Client: What is the target, and where does the nanobody sit?

Consultant: It is the bacterial UPF0102 protein DRP50_02885. The site combines an arginine-rich strand and loop with a neighbouring helix.

Client: The target sequence is: MERNTSSKGKKAEDIAVRYLKSKGYKILDRNYRRRFGEIDVIAVRKKILVFIEVKYRKDTKWGYPFEAVDSDKIRKMELTANAYISNHTLRVKGYRFDVISIIGDESITHMRDVYR

The starting nanobody is: QVQLVESGGGLVQAGGSLRLSCAASGSTVSNLIVGWYRQAPGKQRELVAVIVRSRFTYYADSVEGRSTISSDNAKNTVYLQLSSLKPEDTAVYYCNAELLGAPSLSDEDDYWGQGTQVTVSS

Predicted structure:
Amino acid sequence: MERNTSSKGKKAEDIAVRYLKSKGYKILDRNYRRRFGEIDVIAVRKKILVFIEVKYRKDTKWGYPFEAVDSDKIRKMELTANAYISNHTLRVKGYRFDVISIIGDESITHMRDVYR
Amino acid sequence: QVQLVESGGGLVQAGGSLRLSCAASGSTVSNLIVGWYRQAPGKQRELVAVIVRSRFTYYADSVEGRSTISSDNAKNTVYLQLSSLKPEDTAVYYCNAELLGAPSLSDEDDYWGQGTQVTVSS
């Protein structure tokens, strides 16, 4: 918890949240944590529930694709998302996982529907 | 407030099976996220399996395909069935519970049992 509040990490998350709001997302929760996983931002738009990982990068080497699919990481993220859904009454058509990358506090890349 | 009591550990030969039990009190298991963790001598505690709301499950790669986590709501108990046991499975196994209705986990917001020893001989 405290380690996730470094000034750069919190700044990146705040930038991501402002970006999401500007694109019509409603923010439902931030830093949703369980023993086995954490989701940085949870939002909804067009009746789709979106679980978002926010990444901060200092340089321009962010163009690499996602790492090869790690089935363990995906299963843990699914478990964490299902824990959230199980404790909330939500009128949504489905859910997805997104990544938002922030580079130098200026460049934002929003990768939608990752880990499918 | 939530209390967990593990049982079912013991000595077993490689290739054998055990069923570990985690009896909960203070909350129903359907309101808990229940996980099994293990710690071998000299190693860090590691996640083995999780069940959420008696439905959604997770298994670590090391036990995938040879373990089953389940719940019995009437007995308020979560089980971890281990089969095809290997000497590498030797560890103290701990039951953990998180309240499903709590907001984000903070330090000290979960509950641990006392642990049960599993020893797999070759």

Consultant: Numbering is sequential along each chain, with no antibody scheme. All structures and changes in binding here are computed, not measured. Each candidate makes swaps in the incumbent, the best binder so far, and they carry forward only if it wins.

Client: Predict how T28A/L105F affects complex formation. In CDR1, T28 has no steady contact; in CDR3, L105 rests against target R33.

Consultant: Formation is predicted to be favoured, making this the incumbent. A28 stays uninvolved, while F105 lies along target R33, R34 and R35 and forms backbone hydrogen bonds with R33. Binder S104 lets go of target N31 and Y32. The broad ring may suit the flat arginine groups, though neither swap is tested alone.

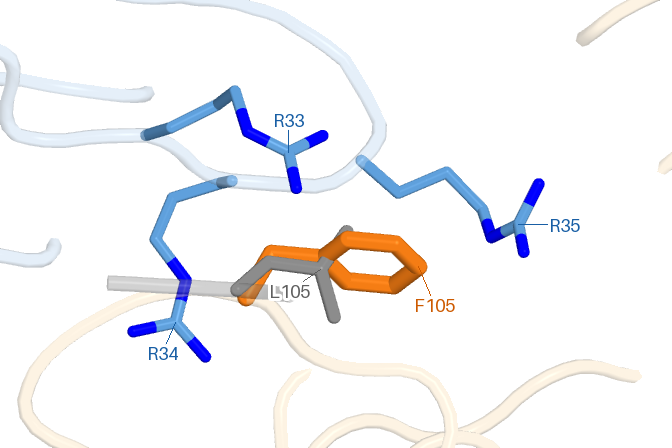
L105F beside target R33, R34 and R35, with the old side chain gray, the new one orange and target residues blue. Dashes in these pictures mark polar contacts in a single prediction; only those that persist from model to model count as bonds in the text.

Client: Would F56Y/G101S/S104T lose grip? F56 in CDR2 contacts target N82. In CDR3, G101 grazes target N87 and S104 hydrogen-bonds to the backbone of target R33.

Consultant: No, its predicted grip tightens, and it becomes the incumbent. Y56 and S101 keep the same contacts, while T104 only brushes target N31, R33 and R34. The contacts don't explain the gain.

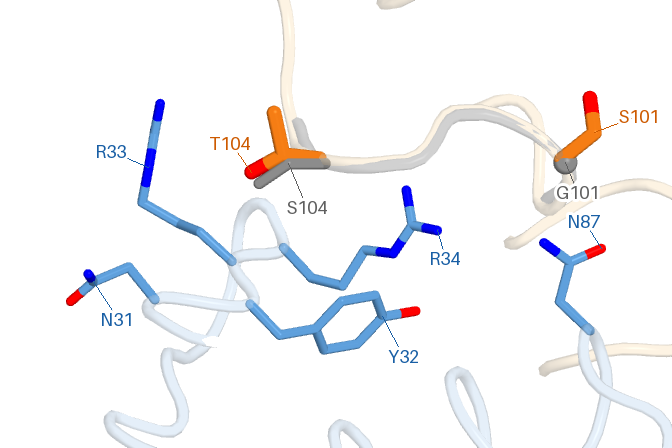
S104T and G101S with target N31, R33, R34 and N87.

Client: Rate T104S/F105G as positive, negative or null for affinity. T104 skims the target strand, while F105 covers target R33 to R35.

Consultant: Strongly negative, by prediction. S104 gains hydrogen bonds to the target backbone, but G105 hardly reaches target R33, and binder R53 and A102 lose hydrogen bonds. Glycine probably removes packing and loosens the loop, although its effect isn't isolated.

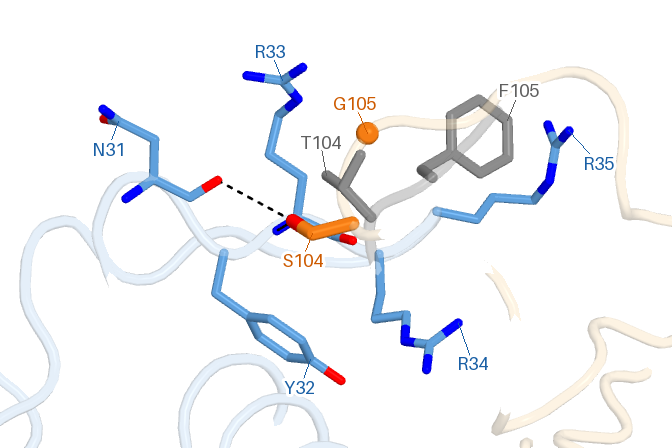
T104S/F105G with target N31 to R35.

Client: What does Y56L/Y58I/T104S do to complex formation? Y56 meets target N82 and T104 skims the strand. Y58, in CDR2, hydrogen-bonds to target D72 and nestles against D72, R75, K76 and L79.

Consultant: Formation is predicted to be heavily disfavoured. No reliable pose emerges, so the new contacts are unknown. Losing two aromatic rings along the helix is a plausible cause.

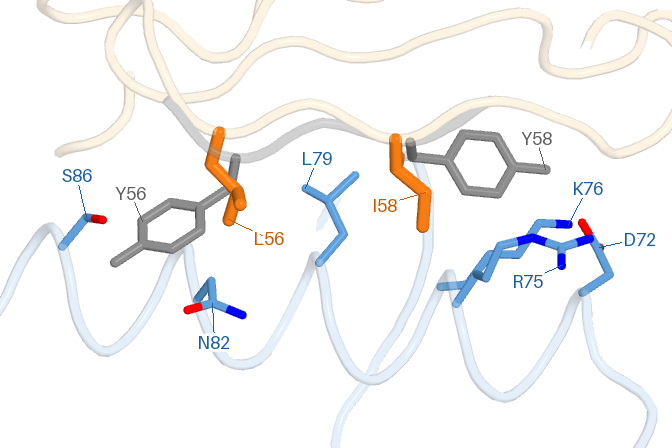
Y58I and Y56L with target D72, R75, K76, L79 and N82.

Client: Would Y59T/L100F/P103T loosen the hold? Y59 in CDR2 grazes target R75. In CDR3, L100 sits against target A83, S86 and N87, and P103 brushes target Y32.

Consultant: Yes, the modelled hold loosens greatly. T59 gains a backbone bond to target R75, but F100 retains only packing with target N87, and T103 has no steady partner. Binder A102 and F105 each lose a backbone bond. Perhaps the bulkier ring fits poorly and shifts CDR3.

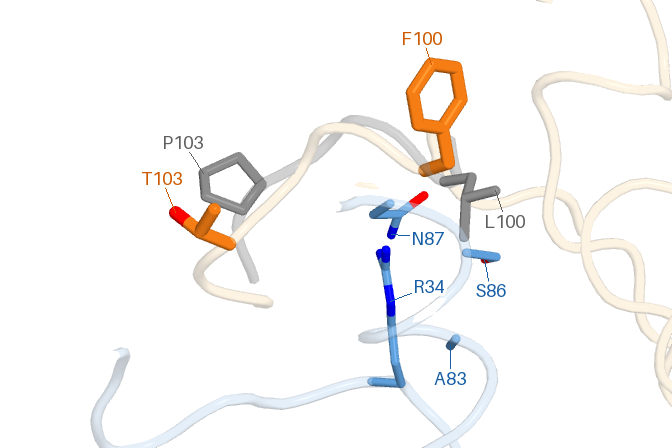
L100F and P103T with target R34, A83, S86 and N87.

Client: How does V52I/D107E rate for affinity? V52 in CDR2 touches target L79 and A83; D107 in CDR3 has no lasting contact.

Consultant: Positive, the prediction says, so this is the new incumbent. I52 touches the same pair and E107 stays free. An extra methyl group may fill that hydrophobic patch better, but the swaps can't be separated.

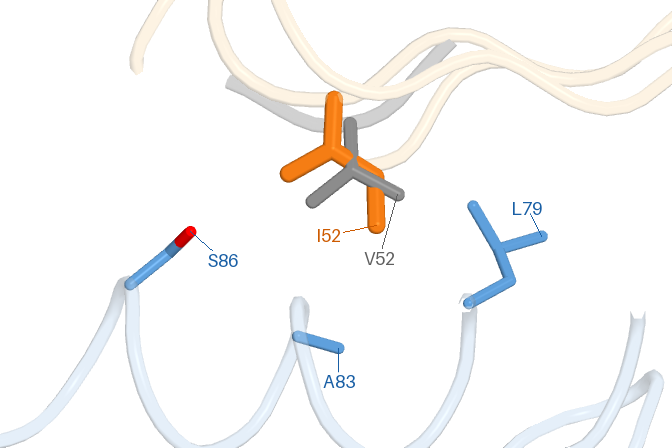
V52I with target L79, A83 and S86.

Client: Predict complex formation for Y56H/Y58V. Y56 leans on target N82, and Y58 spans target D72, R75, K76 and L79.

Consultant: It is predicted to be strongly disfavoured. H56 merely grazes target S86 and V58 keeps only target L79. The smaller side chains probably leave the helix poorly covered, despite a new salt bridge from binder E64 to target R75.

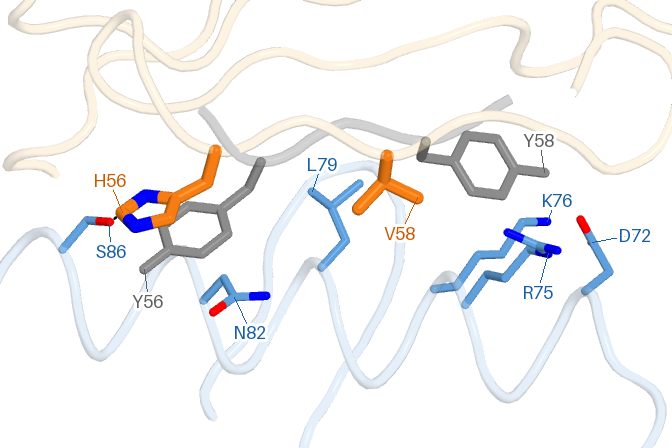
Y56H/Y58V with target D72, R75, L79, N82 and S86.

Client: Would Y58E/Y59W lose grip? Y58 covers that same helical stretch, and the backbone of Y59 now bonds to target R75.

Consultant: Yes, its expected grip is far weaker. E58 forms a salt bridge with target R75 but loses target D72 and K76 and approaches target E78. W59 gives up the backbone bond. Lost packing and charge repulsion may outweigh the bridge.

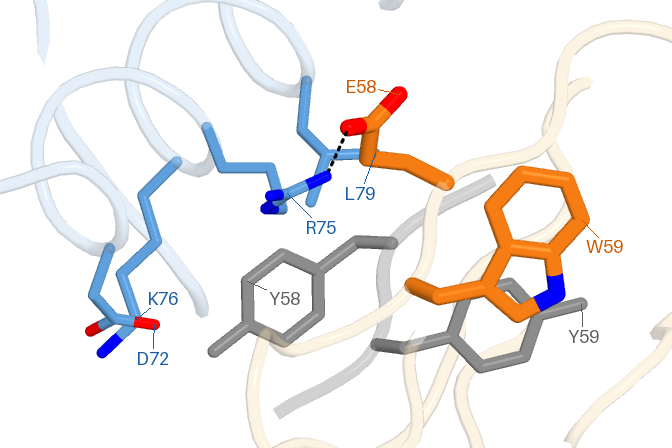
Y58E/Y59W with target D72, R75, K76 and L79.

Client: Rate E98Q/P103V. E98 in CDR3 forms a salt bridge with target R34 and bonds to the backbone of target R35; P103 skims target D29 and Y32.

Consultant: Very negative for predicted affinity. Q98 keeps its contacts with target R35 but loses the bridge, binder L99 loses its bond to target R34, and V103 just brushes target Y32. Glutamine is nearly glutamate's shape, which suggests the charge matters.

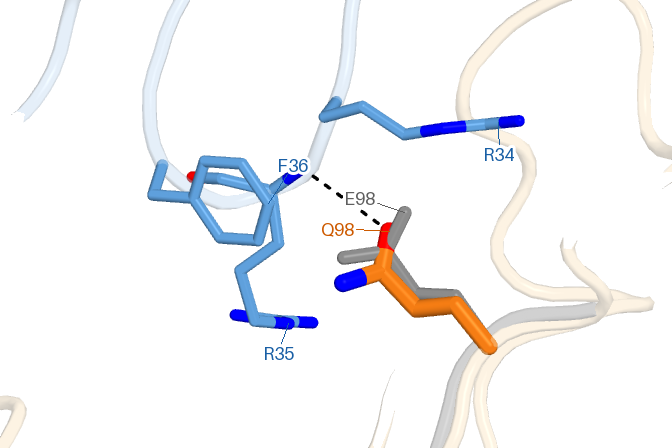
E98Q with target R34, R35 and F36.

Client: How about complex formation with E98H/T104S? E98 holds those two arginines, and T104 now bonds to the backbone of target R33.

Consultant: It is computed to be much less favourable. H98 retains only packing against target R35, and binder S104 and L99 lack their hydrogen bonds. This again fits a need for an acid beside target R34.

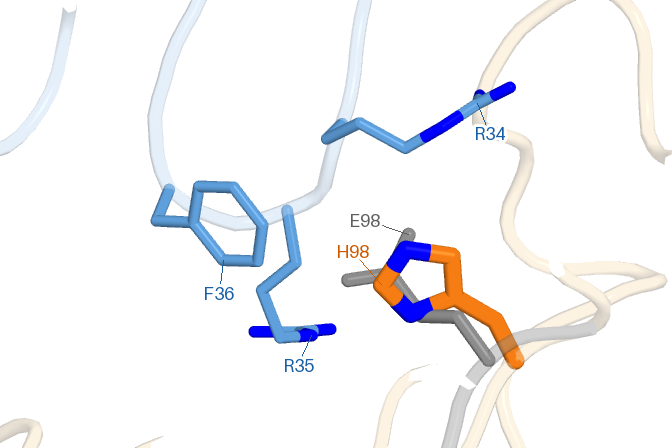
E98H with target R34, R35 and F36.

Client: Would R53A/L100M/D110T weaken the grip? R53 in CDR2 bonds to the backbone of target S86, L100 contacts target A83, S86 and N87, and D110 in CDR3 pairs with target R35.

Consultant: Yes, the predicted grip loosens. A53 loses the hydrogen bond, M100 packs less widely, and T110 loses the salt bridge. Binder E107 picks up target R35, apparently without making up the difference.

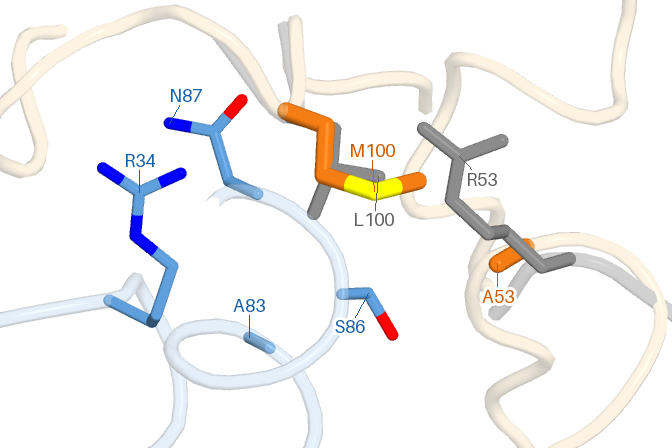
L100M and R53A with target R34, A83, S86 and N87.

Client: Is I33M/Y59V positive, negative or null? I33 in CDR1 rests on target R34 and F36; Y59 has its backbone bond to target R75.

Consultant: Sharply negative for modelled affinity. Both new residues keep those contacts, but binder E98 and L99 lose their links to target R34. The longer methionine may nudge that arginine out of place.

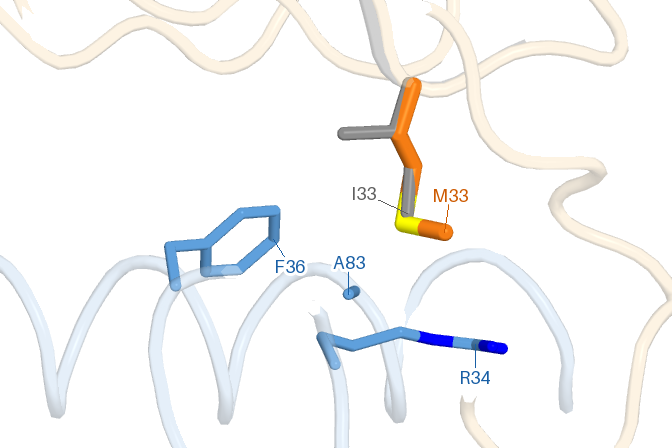
I33M with target R34, F36 and A83.

Client: Predict the effect of N96R/L99I on the complex. In CDR3, N96 lightly touches target R35, and the backbone of L99 bonds to target R34.

Consultant: Formation is expected to be greatly disfavoured. I99 keeps the bond, but R96 presses a positive charge against target R35, which loses contact with binder framework residue Y37. Repulsion is a likely contributor.

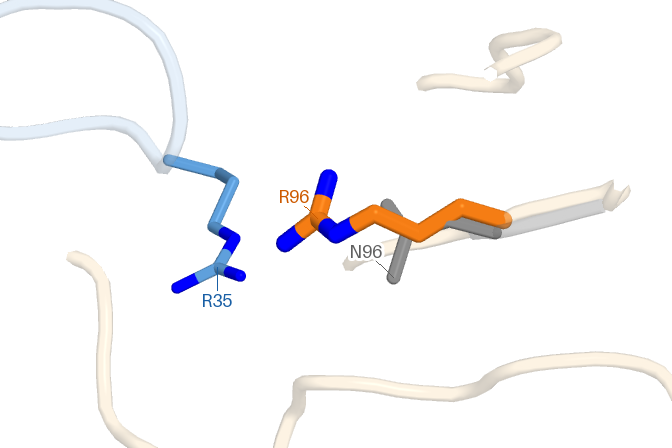
N96R with target R35.

Client: Would Y56Q/A102Y lose hold? Y56 lies against target N82, and A102 in CDR3 bonds through its backbone to target R34.

Consultant: Yes, the computed hold is much looser. Both contacts survive and Q56 even adds a hydrogen bond to target N82, though binder Y58 loses packing with target D72. The contacts hardly explain so large a drop.

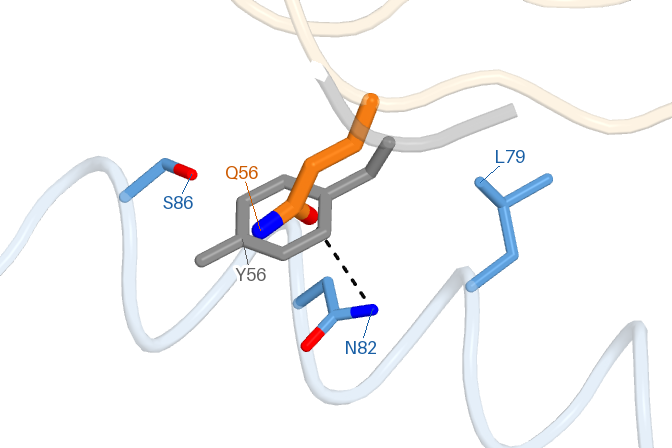
Y56Q with target L79, N82 and S86.

Client: Rate P103E/D110N. P103 grazes target D29 and Y32, while D110 forms a salt bridge with target R35.

Consultant: Negative for expected affinity. E103 sits near the like-charged target D29, N110 offers only a hydrogen bond in place of the bridge, and binder T104 loses its bond to target R33. Both swaps plausibly worsen the charge match.

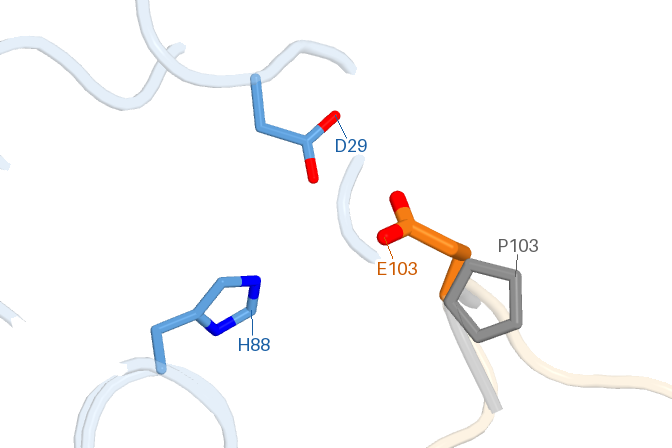
P103E with target D29 and H88.

Client: What happens to complex formation with I52V/Y56R? I52 contacts target L79 and A83, and Y56 contacts target N82.

Consultant: It is predicted to be disfavoured. V52 and R56 keep the same partners, so the cause is unclear. Valine may fill less space, and arginine may be a poor substitute for a ring.

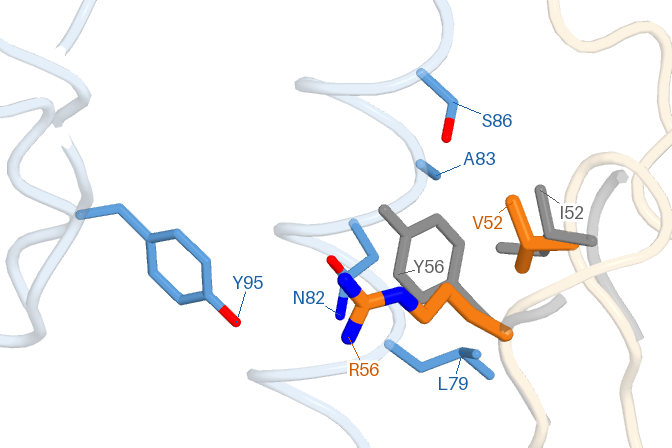
I52V/Y56R with target L79, N82 and A83.

Client: Would R53N/Y56Q/P103L lose grip? R53 bonds to target S86, Y56 meets target N82, and P103 brushes target D29 and Y32.

Consultant: Yes, its predicted grip falls steeply. N53 loses the bond, perhaps for lack of reach, and L103 only skims target Y32. Q56 again bonds to target N82 while binder Y58 loses packing with target D72, hinting that the ring at 56 supports its neighbour.

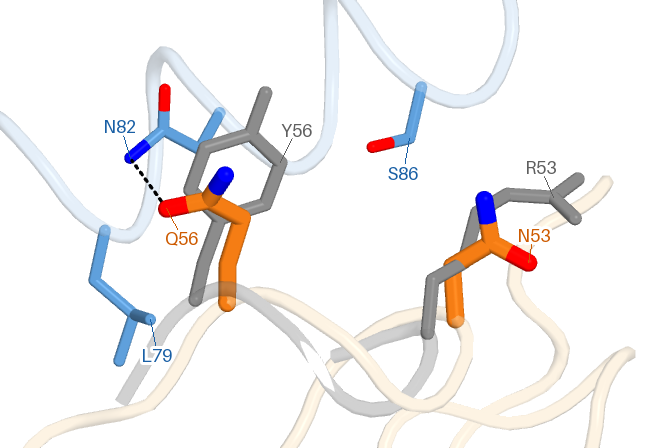
Y56Q and R53N with target L79, N82 and S86.

Client: Which design is best overall?

Consultant: The one carrying T28A/V52I/F56Y/G101S/S104T/L105F/D107E. It is predicted to bind far better than the start, with a confidently modelled interface.

Its sequence is: QVQLVESGGGLVQAGGSLRLSCAASGSAVSNLIVGWYRQAPGKQRELVAVIIRSRYTYYADSVEGRSTISSDNAKNTVYLQLSSLKPEDTAVYYCNAELLSAPTFSEEDDYWGQGTQVTVSS

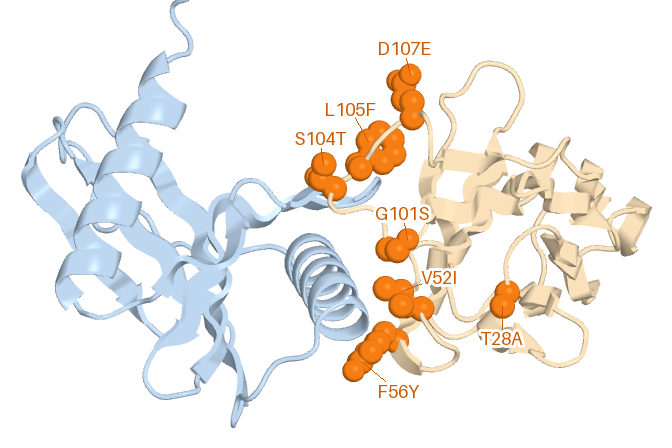
The whole final complex, with the target pale blue, the binder pale orange and side chains that differ from the start as orange spheres.

Client: So what does this target want from a binder?

Consultant: The swaps come in groups, so individual roles are inferences. Along the target's R33 to R35 stretch, the predictions favour acids at binder 98 and 110, an aromatic ring at 105, isoleucine at 33, and backbone hydrogen bonds from CDR3. Against the helix, they favour tyrosines at binder 56 and 58, branched hydrophobic side chains at 52 and 100, and a long hydrogen-bond donor at 53.

They argue against shrinking those rings, neutralising those acids, adding bulk at binder 100, or placing like charges beside target R35, D29 or E78. An extra hydrogen bond or salt bridge is not expected to rescue a design that gives up this packing and charge pairing.